Side-chain swaps in a nanobody designed against a Streptomyces Zf-HC2 domain-containing protein

Target, a Zf-HC2 domain-containing protein from Streptomyces (possibly one domain of it): MEIPMVMPPDEPRPESGAYVLGILEPAETADFESHLVTCWICLEEVHSLGEIKRMLDWLLHRRPDPGGHWP

Starting binder, a 116-residue nanobody: EVKLVESGGGLVQPGGSLRLSCAASGSISSFLAMGWYRQTPGKQRDLVADITSVDLTRYGDSVKGRFTISRDNTKNTVYLQMNSLKPEDTAVYYCYGKLTARTEYWGQGTQVTVSS

Predicted starting complex, target first:
């Protein structure tokens, strides 16, 4: 008797960071977006990373001198 | 504590249009997704449309091409523009908002009736 292995329905995928940075190839982007509309865990990760990227983009646009922003 | 307030339902003739609104009492920029389900008596709720925080959209097969979902973060409101309405679109339309992977909120529903 075989016991089937059941995969979790909302398993996280590793593409969230690359997706948020916009560096996935077009076919990879489309595949990941198909996953995003069915996976709340990945969508939550993308949302969180997107907020961090938006904040970093805002800070870099204001561009303190690299040597001056660390203290 | 988040409240979703639906508006814009009503009676409309076949071929007509309606625009549903769903206003949130908190910031919708925190939501992973917002959208609409509909329910007819004796059936399960079916996805009509939703829009994610990254502006990916889904549409139910029977409404694709006729309905358009949109979001206005400054008004904390999601809109459903419903065009070319048919009698089979008659249902109670529920707004929902997905706050986290495990937390969601629902409106009380608004009736849409398409009848001559």
């Amino acid at each position: 008797m075989e016991i089937p292995m059941v995969m979790p329905p909302d398993e996280p995928r590793p593409e969230s960071g690359a997706y948020v940075l916009g560096i996935l190839e077009p076919a990879e982007t489309a595949d990941f977006e198909s996953h995003l509309v069915t996976c709340w865990i990945c969508l939550e990760e993308v949302h969180s990373l997107g907020e961090i990227k938006r904040m970093l983009d805002w800070l870099l646009h204001r561009r303190p001198d690299p040597g001056g922003h660390w203290p | 504590e988040v409240k979703l307030v639906e508006s814009g339902g009503g009676l409309v003739q076949p071929g007509g249009s309606l625009r549903l609104s769903c206003a949130a009492s908190g910031s919708i920029s925190s939501f992973l997704a917002m959208g609409w389900y509909r329910q007819t008596p004796g059936k399960q709720r079916d996805l009509v449309a939703d829009i994610t925080s990254v502006d990916l959209t889904r549409y139910g097969d029977s409404v694709k091409g006729r309905f358009t979902i949109s979001r206005d973060n400054t008004k904390n409101t999601v809109y459903l523009q419903m065009n070319s309405l048919k009698p089979e679109d008659t249902a109670v339309y529920y707004c929902y908002g997905k706050l986290t992977a495990r937390t969601e909120y629902w409106g009380q529903g608004t009736q849409v009736t398409v009848s001559s």

The site lay mainly on a helical stretch of the target, where hydrophobic Leu36, Val37, Trp40 and Leu43 sat among polar Glu33, Glu44 and His47. The binder met it with all three of its binding loops, CDR1, CDR2 and CDR3. Residues are numbered sequentially along each chain, not by an antibody scheme. All structures and outcomes were computed predictions, and none was tested experimentally. Each trial was built on, and compared with, the best design so far.

Trial 1 made Leu56Thr + Thr100Arg. In CDR2, Leu56 had rested against target Glu33, Leu36 and Val37, while Thr100 in CDR3 only grazed target Glu44. Put simply, the pair was predicted to make the binder stick less tightly. The variant could not be placed reliably on the target. The smaller, more polar threonine may have given up hydrophobic contact, but neither swap was tested alone.

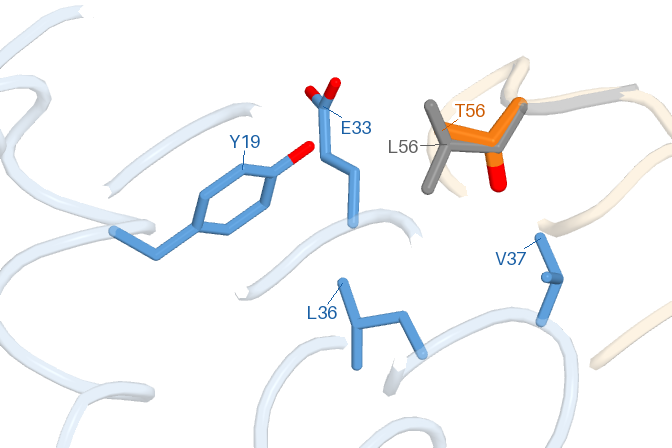
Leu56Thr laid onto the earlier pose, with the old side chain gray, the new one orange, and target Tyr19, Glu33, Leu36 and Val37 blue. The close-ups each come from a single predicted structure, whose polar contacts are dashed; a bond that most other predictions lack is treated as absent in the text.

Trial 2 changed only that leucine, which covered target Glu33, Leu36 and Val37, through Leu56Asn. The swap rendered the binder less potent in predicted binding. No dependable binding geometry emerged. Asparagine is close to leucine in size but polar, which suggested that this patch preferred a hydrocarbon side chain.

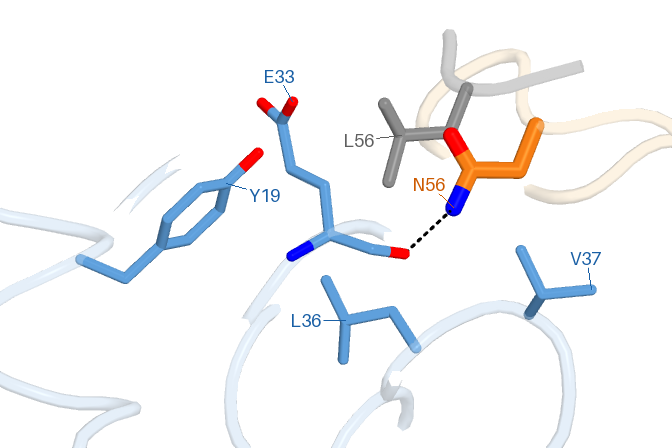
Leu56Asn beside target Tyr19, Glu33, Leu36 and Val37.

Trial 3 introduced Arg58Gly in CDR2, where the arginine had lain against target Val37 and hydrogen-bonded to its backbone. Carrying this swap, the binder formed a weaker modelled interaction than the best design so far. Its position on the target was uncertain. Glycine has no side chain to supply either contact, and it may also have loosened the loop.

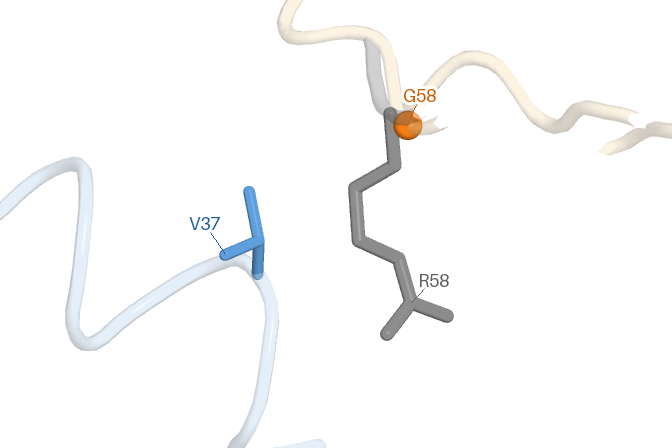
Arg58Gly beside target Val37.

Trial 4 combined Ser29Gln + Val54Phe. Ser29 in CDR1 had brushed target His47, and Val54 in CDR2 had lightly touched target Tyr19, Leu43 and Val46. After these swaps, the binder was expected to hold on more loosely than the best design so far. The complex was too uncertain for contacts to explain this. The phenyl ring may have been too bulky, although the glutamine could also have been responsible.

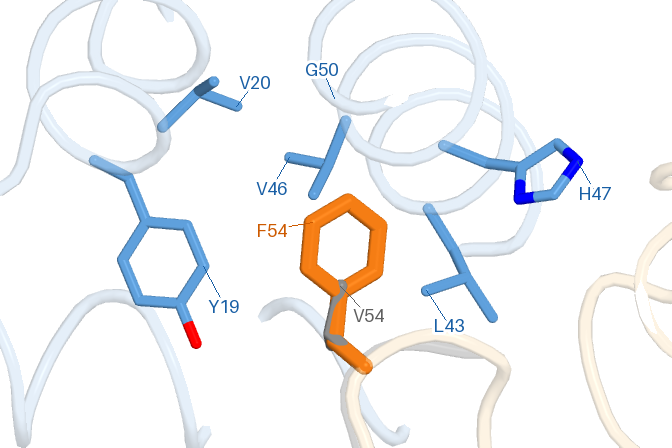
Val54Phe laid onto the earlier pose, near target Tyr19, Leu43, Val46 and His47.

Trial 5 made Ser53Ile + Lys98Arg. Ser53 in CDR2 had touched and hydrogen-bonded to target His47, and Lys98 in CDR3 had leaned on target Trp40. Carrying both swaps, the binder was predicted to attach more firmly, and it replaced the starting design as the best design so far. Ile53 lost the hydrogen bond but met target His47 and Pro71, Arg98 stayed on target Trp40, and binder Val54 gained contact with target Trp70. Added nonpolar contact may have helped, as may arginine's flat, charged end, which suits aromatic rings. The credit could not be divided.

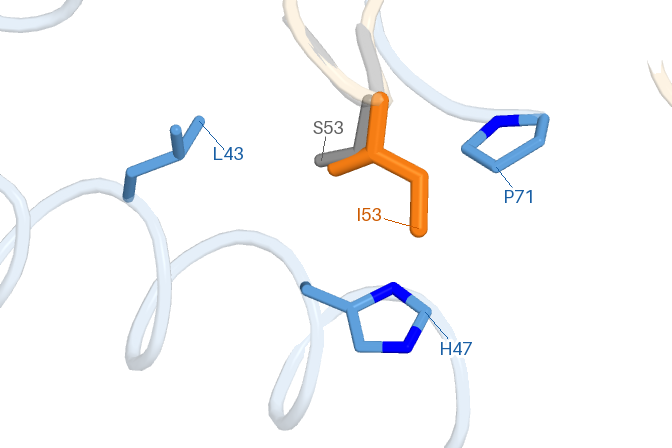
Ser53Ile with the old binder laid onto the new pose, near target Leu43, His47 and Pro71.

Trial 6 introduced Leu32Phe + Leu56Tyr. Leu32 in CDR1 had nestled among target Leu43, Glu44 and His47, and Leu56 among target Glu33, Leu36 and Val37. In short, the pair made the modelled binder stick far less tightly. No trustworthy arrangement of the two proteins was found. One or both rigid rings probably failed to fit where a leucine had.

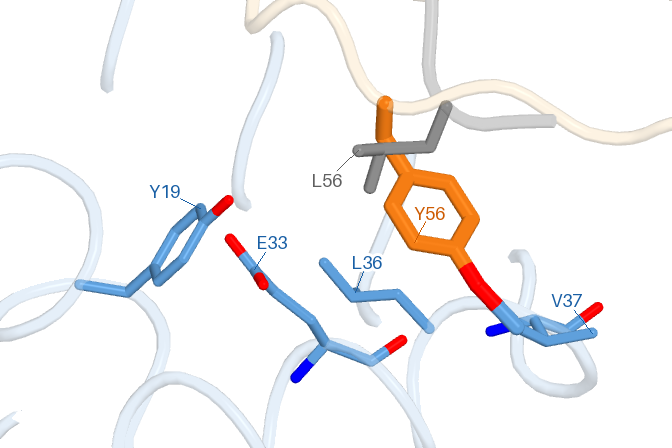
Leu56Tyr beside target Tyr19, Glu33, Leu36 and Val37.

Trial 7 made Ile53Met + Thr57Asp in CDR2. Ile53 had contacted target His47 and Pro71, whereas Thr57 scarcely reached target Val37. The pair lowered the binder's predicted binding potency. Met53 lay against target Leu43, Val46 and His47, Asp57 remained peripheral, and binder Val54 lost target Trp70. Losing Trp70 and Pro71 at the target's end may have mattered, or the new negative charge may have suited this acidic surface poorly.

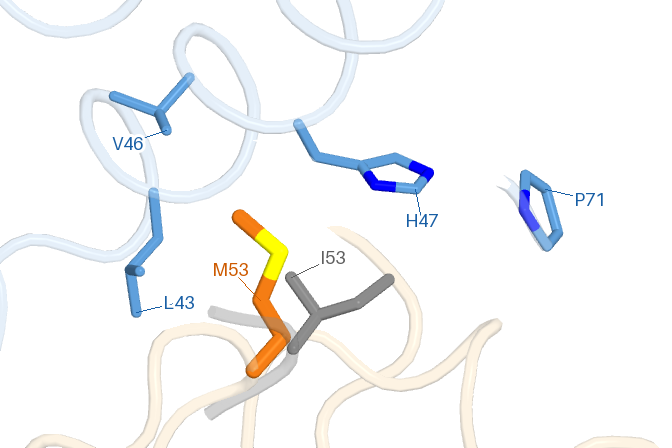
Ile53Met beside target Leu43, Val46, His47 and Pro71.

Trial 8 made Arg98Gln + Thr100Ser in CDR3. Arg98 had rested on target Trp40, and Thr100 had skimmed target Glu44. With these swaps, the computed interaction was weaker than that of the best design so far. Gln98 kept contact with the tryptophan and added a hydrogen bond to it, while Ser100 still only skimmed the glutamate. However, binder Leu32 lost target His47, and binder Ala101 lost target Glu44. The new bond apparently did not offset those losses or the removal of a positive charge beside the ring.

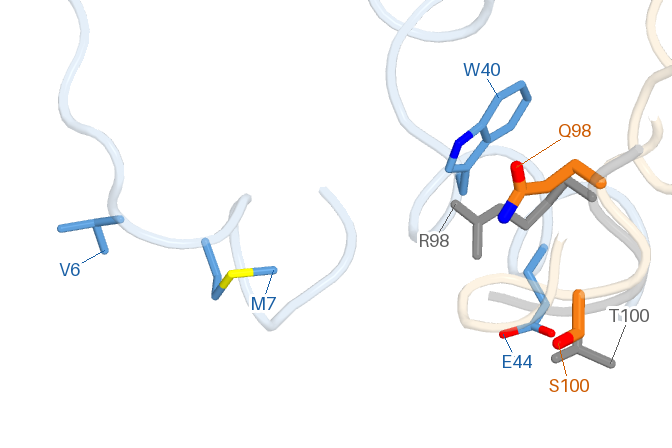
Arg98Gln + Thr100Ser near target Val6, Met7, Trp40 and Glu44.

Trial 9 introduced Asp50Phe in CDR2, where the aspartate had made only marginal contact with target Trp40. After the swap, the binder was predicted to hold on more tightly than the best design so far, and Phe50 was carried forward with Ile53 and Arg98. The new ring lay against target Met7, Val37 and Trp40. It likely helped by replacing a charge, costly to bury, with a surface that matched these hydrophobic neighbours.

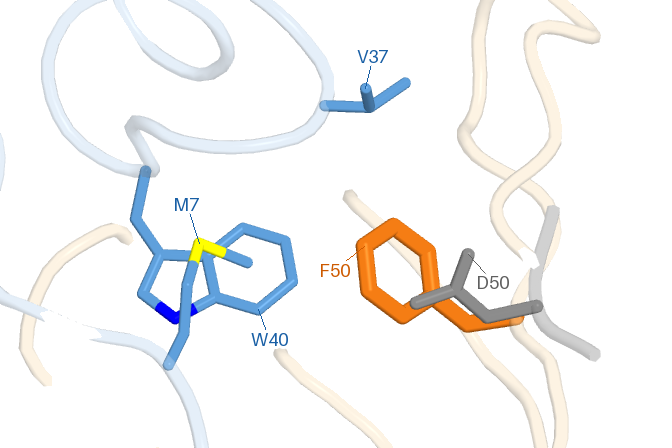
Asp50Phe beside target Met7, Val37 and Trp40.

Trial 10 made Leu56Arg, replacing the leucine that spanned target Glu33, Leu36 and Val37. Carrying it, the binder was expected to attach far less firmly. Arg56 formed a salt bridge with target Glu33 but left the other two residues. A charge pair at the surface was apparently a poor trade for that hydrophobic contact.

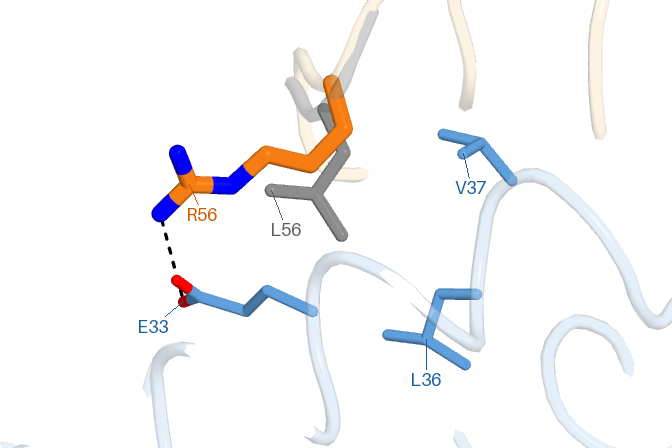
Leu56Arg beside target Glu33, Leu36 and Val37.

Trial 11 introduced Ala33Arg in CDR1, where the alanine had sat against target Trp40. Put simply, the swap was predicted to make the binder stick far less tightly. Arg33 hydrogen-bonded to the backbone of target Val37, but the binder shifted. Its Leu32, Phe50 and Val54 lost contact with target His47, Trp40 and Trp70, respectively. There was probably too little room beside the tryptophan for a long, charged side chain.

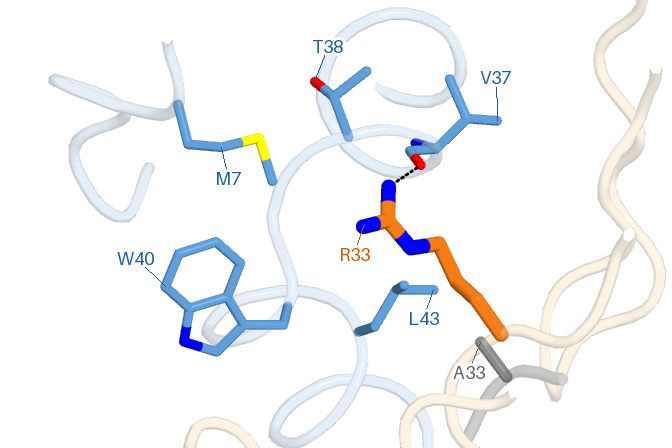
Ala33Arg among target Met7, Val37, Thr38, Trp40 and Leu43.

Trial 12 combined Leu56Phe + Thr57Ile. Leu56 had covered target Glu33, Leu36 and Val37, the last of which Thr57 just brushed. The pair rendered the binder far less potent in modelled binding. Phe56 kept target Glu33 and Leu36 but lost Val37, Ile57 added no real contact, and binder Val54 parted from target Trp70. This suggested that shape mattered alongside hydrophobicity at position 56, although Ile57 may have contributed.

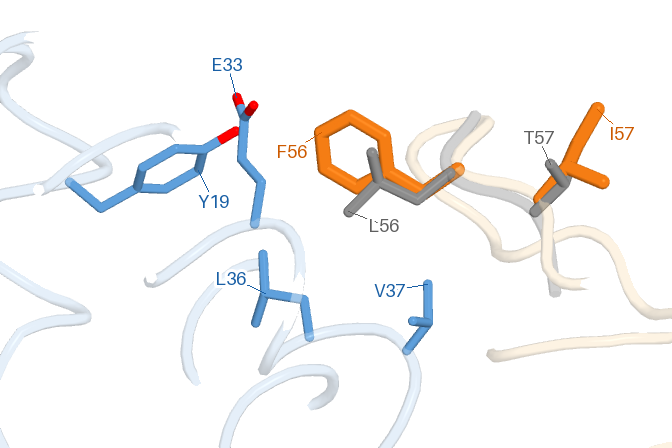
Leu56Phe + Thr57Ile near target Tyr19, Glu33, Leu36 and Val37.

Trial 13 made Leu56Pro at the same contact with target Glu33, Leu36 and Val37. Carrying proline, the binder formed a far weaker predicted interaction than the best design so far. Pro56 reached only target Glu33. Its compact ring was probably too short to cover the hydrophobic pair and may also have strained the loop.

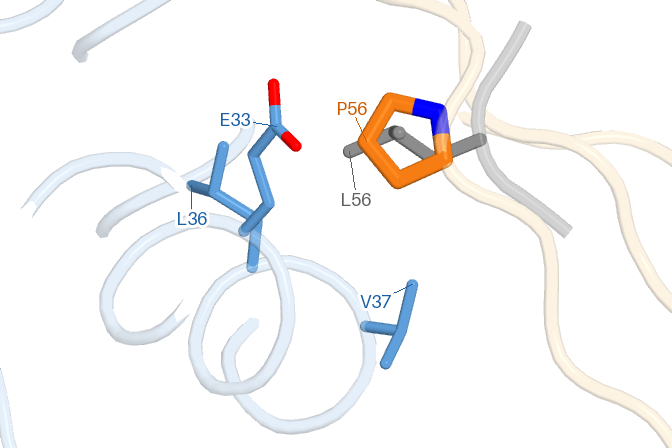
Leu56Pro beside target Glu33, Leu36 and Val37.

Trial 14 introduced Tyr96Ile in CDR3, where the tyrosine had pressed against target Val6 and Trp40. After the swap, the modelled binder held on more loosely than the best design so far. Ile96 made no consistent contact with the target. Although hydrophobic, it seemed to lack the reach and broad face of the aromatic ring.

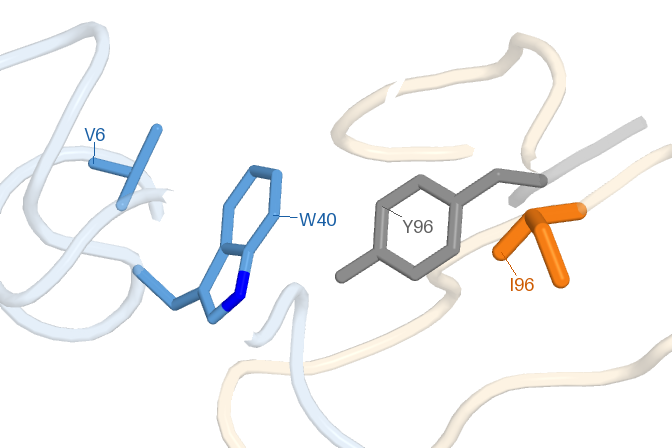
Tyr96Ile near target Val6 and Trp40.

Trial 15 made Leu56Asn in the binder that now bore Phe50, Ile53 and Arg98, where the leucine still lay on target Glu33, Leu36 and Val37. With this swap, the binder was predicted to attach far less firmly. Asn56 retained only target Val37, and binder Val54 lost target Trp70. As in trial 2, a polar amide appeared unable to stand in for leucine's nonpolar branches.

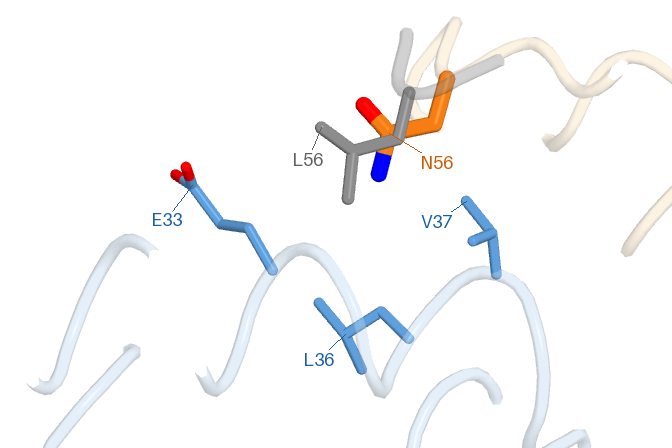
Leu56Asn near target Tyr19, Glu33, Leu36 and Val37.

Trial 16 introduced Val54Ile in CDR2, where the valine had been touching target Trp70. In short, the swap was predicted to make the binder stick more tightly, and it was kept. Ile54 settled against target Leu43 instead. One extra carbon probably let it reach the hydrophobic face of the helix without the bulk of the phenylalanine in trial 4.

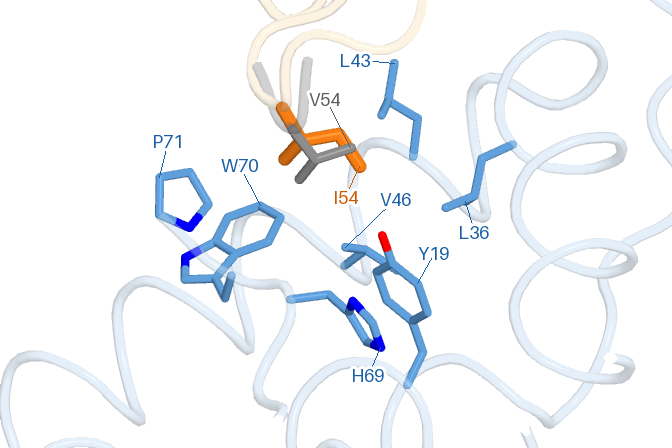
Val54Ile among target Tyr19, Leu36, Leu43, Val46 and Trp70.

The overall best design carried Asp50Phe + Ser53Ile + Val54Ile + Lys98Arg. Its predicted binding was far better than that of the starting design, and its interface was modelled with moderate confidence.

Final binder: EVKLVESGGGLVQPGGSLRLSCAASGSISSFLAMGWYRQTPGKQRDLVAFITIIDLTRYGDSVKGRFTISRDNTKNTVYLQMNSLKPEDTAVYYCYGRLTARTEYWGQGTQVTVSS

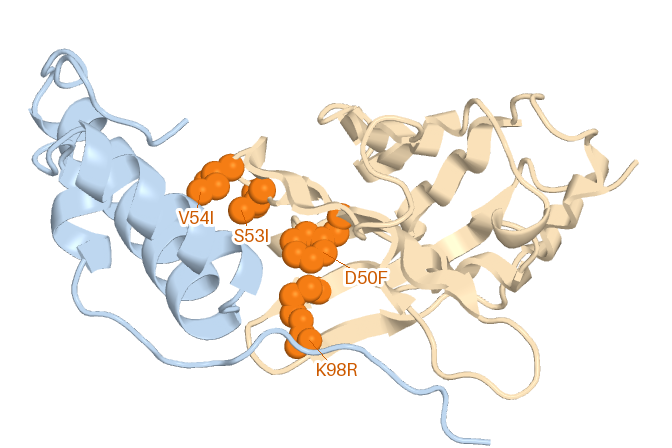
The whole final complex, with the target pale blue, the binder pale orange, and side chains that differ from the start as orange spheres.

The predictions favored a binder that covered target Leu36, Val37, Trp40 and Leu43 with closely fitting, largely nonpolar side chains. Target Trp40 was the centre, surrounded by binder Ala33, Phe50, Tyr96, Arg98 and Ala101. Here the preference was for a small residue at position 33, aromatic rings at 50 and 96 and, less certainly, a positive charge at 98. Around target Val37, the predictions favored binder Arg58, with its hydrogen bond to the target backbone, and especially Leu56, since every variant that replaced it fared worse. Near target Leu43 and His47, they favored branched aliphatic side chains at binder positions 32, 53 and 54, although only 54 was tested alone. The binder's framework residues Arg45 and Trp106 also met Ile3 and Met5 in a target loop, but were never varied.

The changes to avoid, by these predictions, were polar, charged or proline residues at binder position 56, probably aromatic ones there too, a long charged side chain at 33, and shortening Arg58 or Tyr96. New hydrogen bonds and a salt bridge did not rescue the variants that lost close packing, so the predictions favored preserving that fit and filling nearby space with hydrophobic side chains of suitable size.